Designing a minibinder for the bacterial Immunity MXAN-0049 protein domain-containing protein

Target sequence: MDYFELFQSEKVENAVELMGLDKNQYSYSMKEEDFSALDKLKVAYYSGRDTEEVCDILKEPTYLISNEIKRLFELYDKSIEYKGVQLFSTAGENTKSPLYWVADFPMPECMHESSGKYDNGMLKELVLDRKKIRGLDIFRVAGLLEYKIIVSLPVAESLLRRRLYGIGLRKVKVV

Starting binder sequence: MTMLERLTRSLMIDKGIESEEDAEVVARQFIEYGRKLGVPPDADARVFIRALARARREDMERR

Every structure and binding outcome described here is a computational prediction, and none comes from an experiment.

1. What happens when D22->E lengthens an acidic side chain in the binder's second helix? The variant is a much poorer predicted binder than the starting design, which remains the incumbent. D22 rests against target L41, whereas the E22 variant cannot be placed reliably on the target. Since the charge is unchanged, the extra length may be the trouble.

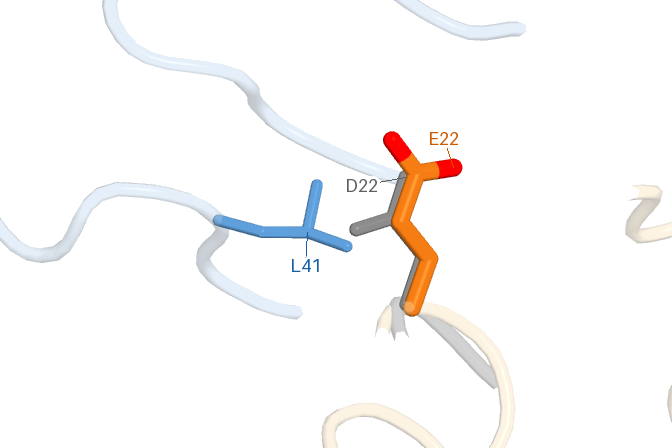
D22->E near target L41, with the variant overlaid on the incumbent's pose, the old side chain gray, the new one orange and target residues blue. In every panel, a dashed line is a polar contact in that particular model; the description keeps to bonds found in a majority of the models.

2. Can the same helix take a shorter amide, Q29->N? The replacement is predicted to be strongly deleterious. Q29 hydrogen-bonds to the backbone of target L41 and V43 and lies against K42 and V43. With asparagine, no trustworthy binding arrangement emerges, perhaps because an amide one carbon shorter cannot reach that strand.

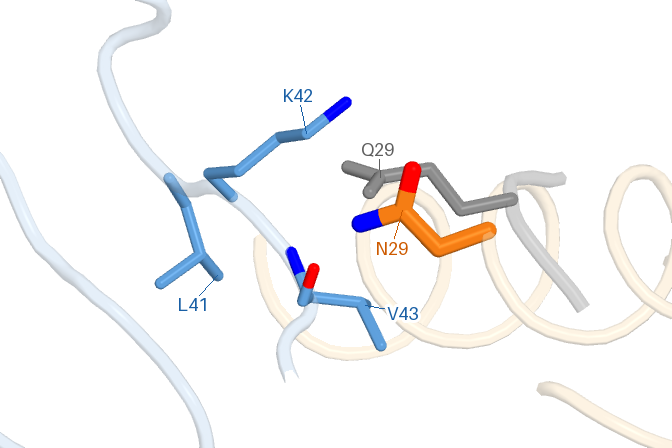
Q29->N, overlaid on the incumbent's pose, with target L41, K42 and V43.

3. How does a charge reversal in the second helix, E21->R, fare? It gives a far poorer predicted binder. E21 only grazes target K40, yet the variant's placement becomes uncertain. Repulsion between arginine and that lysine is plausible, though so slight a contact hardly explains so large a loss.

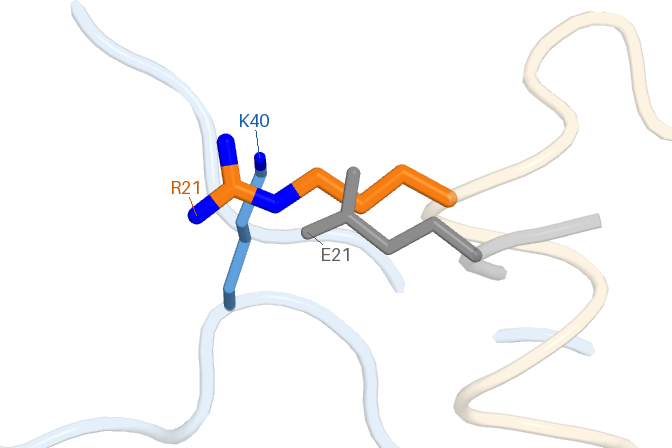
E21->R beside target K40.

4. What if V26->S puts a small polar residue in the second helix? The predicted effect is severely deleterious. V26 nestles among target L41, V43, Q86 and F88, while the serine variant has no dependable docking position. Serine probably covers this largely nonpolar patch badly, and burying its hydroxyl would be costly.

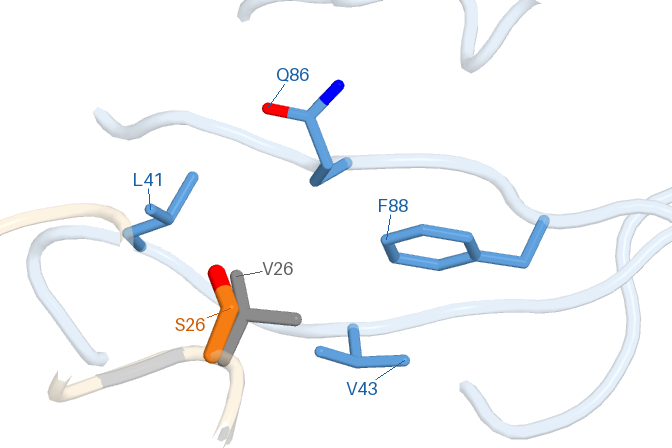
V26->S, overlaid on the incumbent's pose, among target L41, V43, Q86 and F88.

5. Does K15->T suit the binder's first helix? This variant is a poorer predicted binder. K15 leans on target F88, and with threonine the complex is too uncertain to assign contacts. A short, branched side chain may lack the reach that lysine's hydrocarbon stem provides.

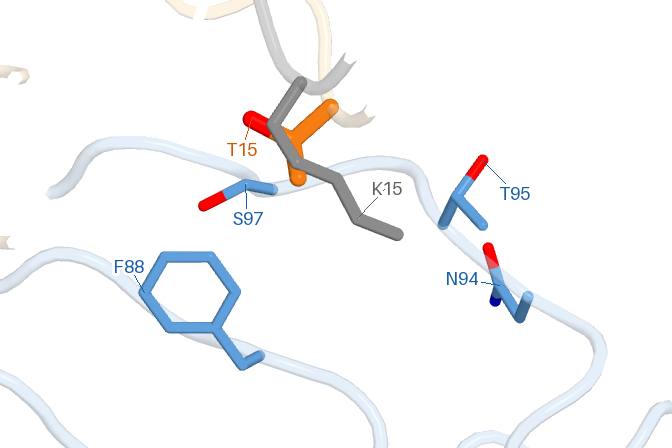
K15->T with target F88, N94, T95 and S97.

6. Would a hydroxyl serve at binder position 29, through Q29->S? This replacement is predicted to be strongly deleterious. Where glutamine bonds to the backbone of target L41 and V43, serine leaves the binder without a credible placement. Both shorter polar residues fare badly, which suggests that reach matters as well as hydrogen-bonding ability.

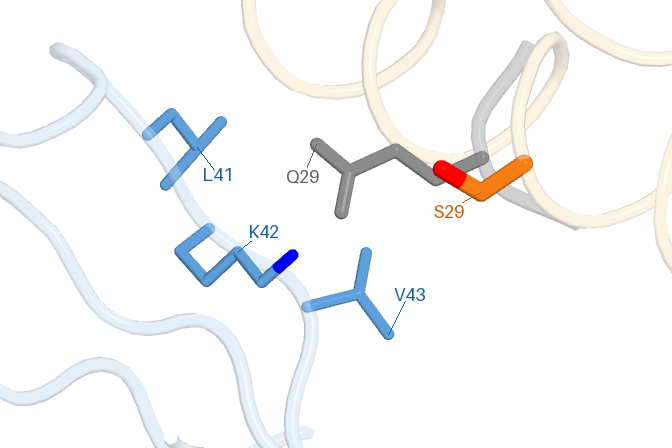
Q29->S, overlaid on the incumbent's pose, with target L41, K42 and V43.

7. What does I17->K do in the loop between the binder's first two helices? The result is a much poorer predicted binder, so the starting design is still the incumbent. I17 sits against target Q86, but the lysine variant cannot be positioned with confidence. A flexible, charged chain may be a poor substitute for isoleucine's compact shape.

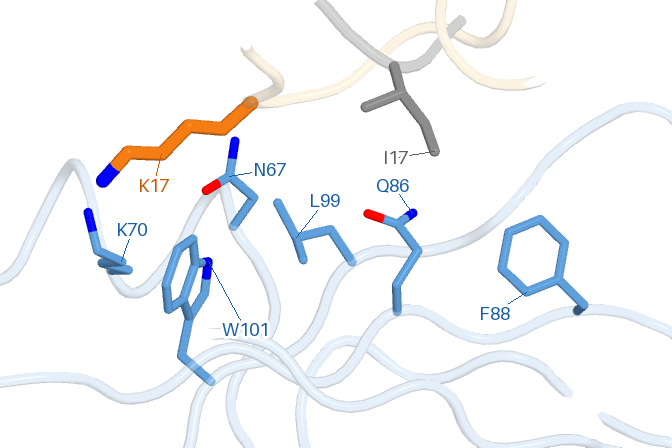
I17->K, overlaid on the incumbent's pose, with target residues including Q86, F88, L99 and W101.

8. Is there room for A53->F in the third helix? The replacement is predicted to be highly beneficial, and this variant becomes the incumbent. Alanine touches only target T90, whereas phenylalanine spreads across Y45, F88, S89 and T90. Binder F30 also gains contact with target Y45. The ring appears to fill space that alanine leaves empty beside the target's aromatic side chains.

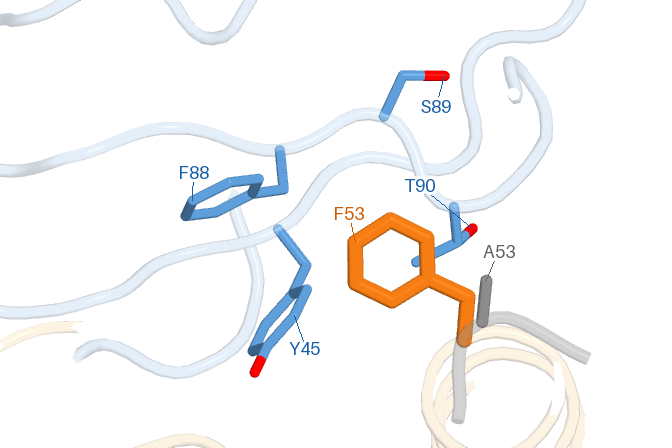
A53->F with target Y45, F88, S89 and T90.

9. With F53 in place, how does F30->M in the second helix compare? It is a far poorer predicted binder than the incumbent. F30 contacts target V43, Y45 and F88, and methionine keeps only F88. A backbone-to-backbone hydrogen bond that the incumbent makes between binder K15 and target S97 also disappears, so losing the ring may unsettle the wider interface in this design.

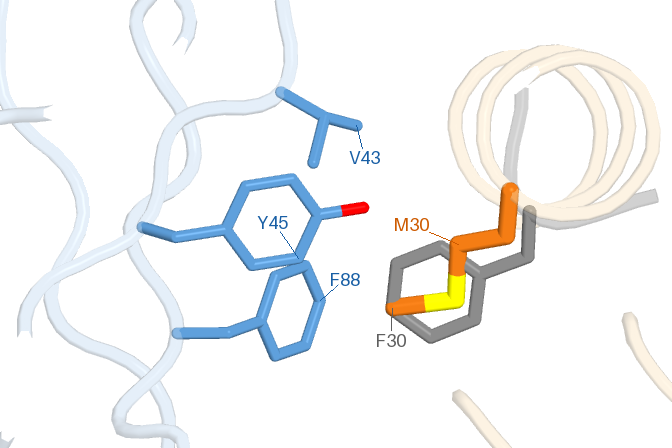
F30->M with target V43, Y45 and F88.

10. What comes of an aromatic ring in the binder's loop, I17->F? The prediction is strongly deleterious. Phenylalanine retains isoleucine's contact with target Q86 and adds F88, but the backbone bond from binder K15 to target S97 is lost. The bulkier residue may displace the neighbouring backbone, showing how a local gain can carry a cost elsewhere.

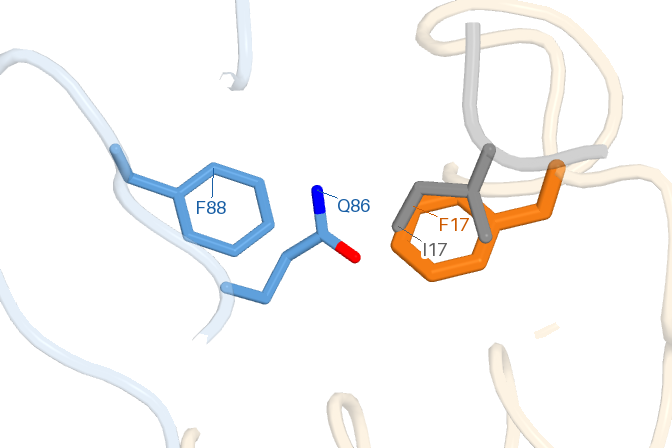
I17->F with target Q86 and F88.

11. And what of a neutral polar residue there, I17->N? This round also yields a much poorer predicted binder. Isoleucine's contact with target Q86 gives way to a complex with no reliable geometry. Taken with lysine and phenylalanine, asparagine suggests that the position needs both nonpolar character and moderate size.

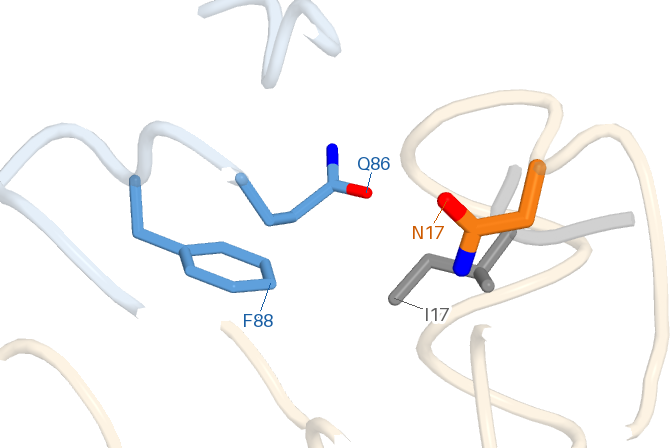
I17->N with target Q86 and F88.

12. How does the first helix respond to K15->Y? The variant is a better predicted binder and takes over as incumbent, carrying Y15 and F53. Tyrosine keeps the contact with target F88 and the backbone bond to S97, while giving up lysine's hydrogen bonds to the backbone of target G92 and E93. The contacts alone do not explain the gain, though a ring may fit against F88 better than a flexible chain does.

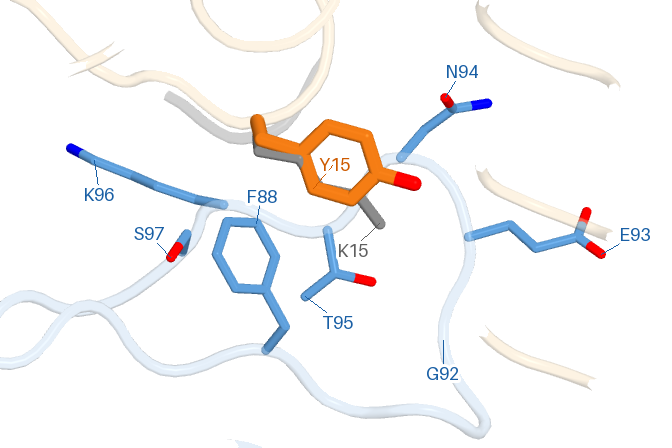
K15->Y with target F88 and the loop from G92 to S97.

13. What follows when Y33->D trades a ring for a short acid in the second helix? The replacement is predicted to be beneficial and joins Y15 and F53 in the incumbent. Y33 lies against target V43 and Y45. Aspartate loses V43 but still touches Y45 and now hydrogen-bonds to it, while binder F53 regains a contact with target S89. Pairing a carboxylate with the tyrosine hydroxyl may be worth more than the lost bulk.

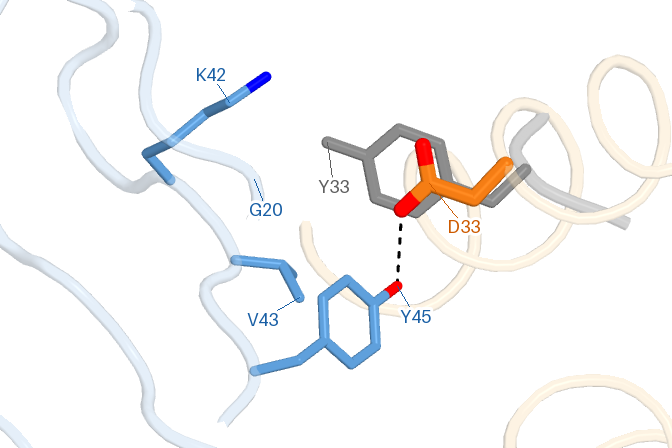
Y33->D with target G20, K42, V43 and Y45.

14. How does F30->M fare now that the binder carries Y15 and D33? This time it is predicted to be neutral, and the incumbent keeps F30. Methionine again holds target F88 and loses V43 and Y45. Elsewhere, binder V26 picks up target L41, binder L52 picks up target Y45, and binder R56 leaves target T90. Unlike in round 9, the backbone bond to target S97 survives, so the cost of this replacement seems to depend on how the surrounding interface adjusts.

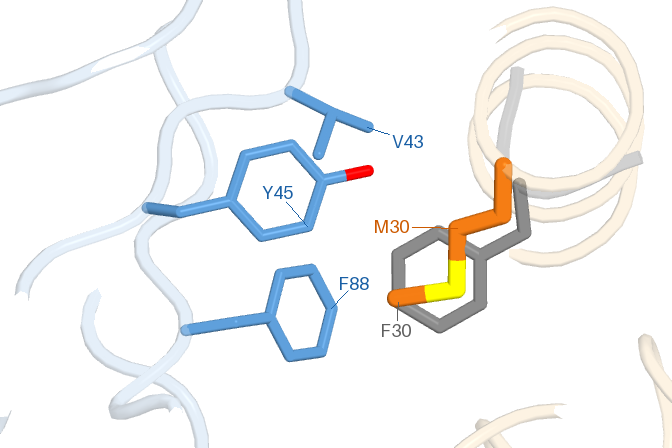
F30->M with target V43, Y45 and F88.

15. Does removing a hydroxyl, by Y15->F, make a difference? The variant is about as good a predicted binder as the incumbent, which retains Y15. Either residue meets target F88 and makes the backbone bond to S97, and a new contact between binder R63 and target M19 brings no clear advantage. The ring is probably the useful part of tyrosine here.

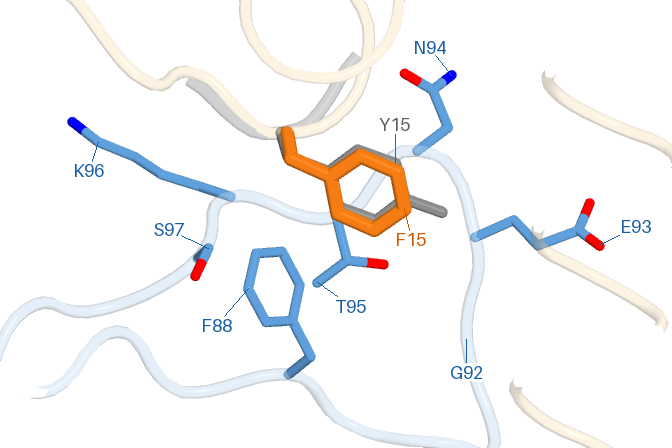
Y15->F with target F88 and the loop from G92 to S97.

16. What does a nonpolar residue bring to the second helix, through D22->V? It is predicted to be deleterious, and the incumbent stands. Aspartate rests on target L41, but valine only brushes L41 and Q86. Binder Y15 loses its backbone bond to target S97, and binder I17 and V26 both lose target Q86. These scattered losses suggest that valine shifts how the binder sits.

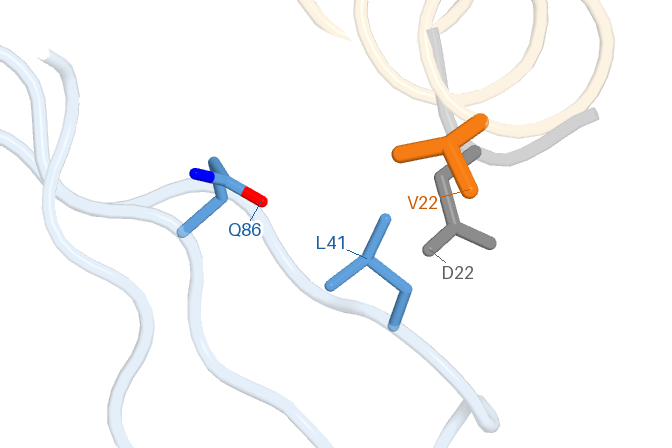
D22->V with target L41 and Q86.

The best design of the series is the incumbent from round 13, which combines K15->Y, Y33->D and A53->F. It is a far better predicted binder than the starting design, and its interface is modelled with confidence.

Final binder sequence: MTMLERLTRSLMIDYGIESEEDAEVVARQFIEDGRKLGVPPDADARVFIRALFRARREDMERR

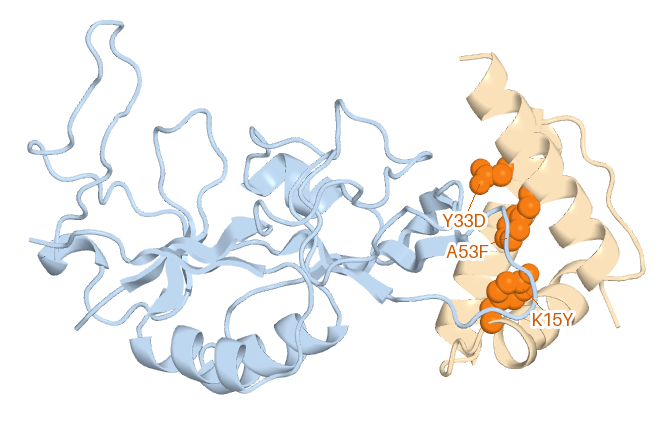
The whole final complex, with the target pale blue, the binder pale orange and the replaced side chains Y15, D33 and F53 as orange spheres.

What does this target want from a binder? The predictions favor nonpolar cover over the target strands bearing L41, V43, Y45 and F88. On the binder, that means phenylalanine at 53, the largest single gain, together with valine at 26, isoleucine at 17 and either tyrosine or phenylalanine at 15. Phenylalanine is the safer choice at 30, since methionine is tolerated in only one of the two settings tried.

Around this patch, the predictions favor polar side chains of suitable length: binder Q29 to reach the backbone of target L41 and V43, binder D33 to hydrogen-bond with target Y45, and binder D22 beside target L41. The final model also links binder D14 to the backbone of target T95, binder R57 to the backbone of target T90, and binder R50 to target E93 by a salt bridge, although no round tests those positions.

On the binder, the predictions argue against shortening Q29, putting serine at 26, making position 17 polar or bulkier, reversing the charge of E21, and exchanging D22 for glutamate or valine. They also favor preserving the backbone bond between binder position 15 and target S97, whose loss repeatedly accompanies poorer predicted binding.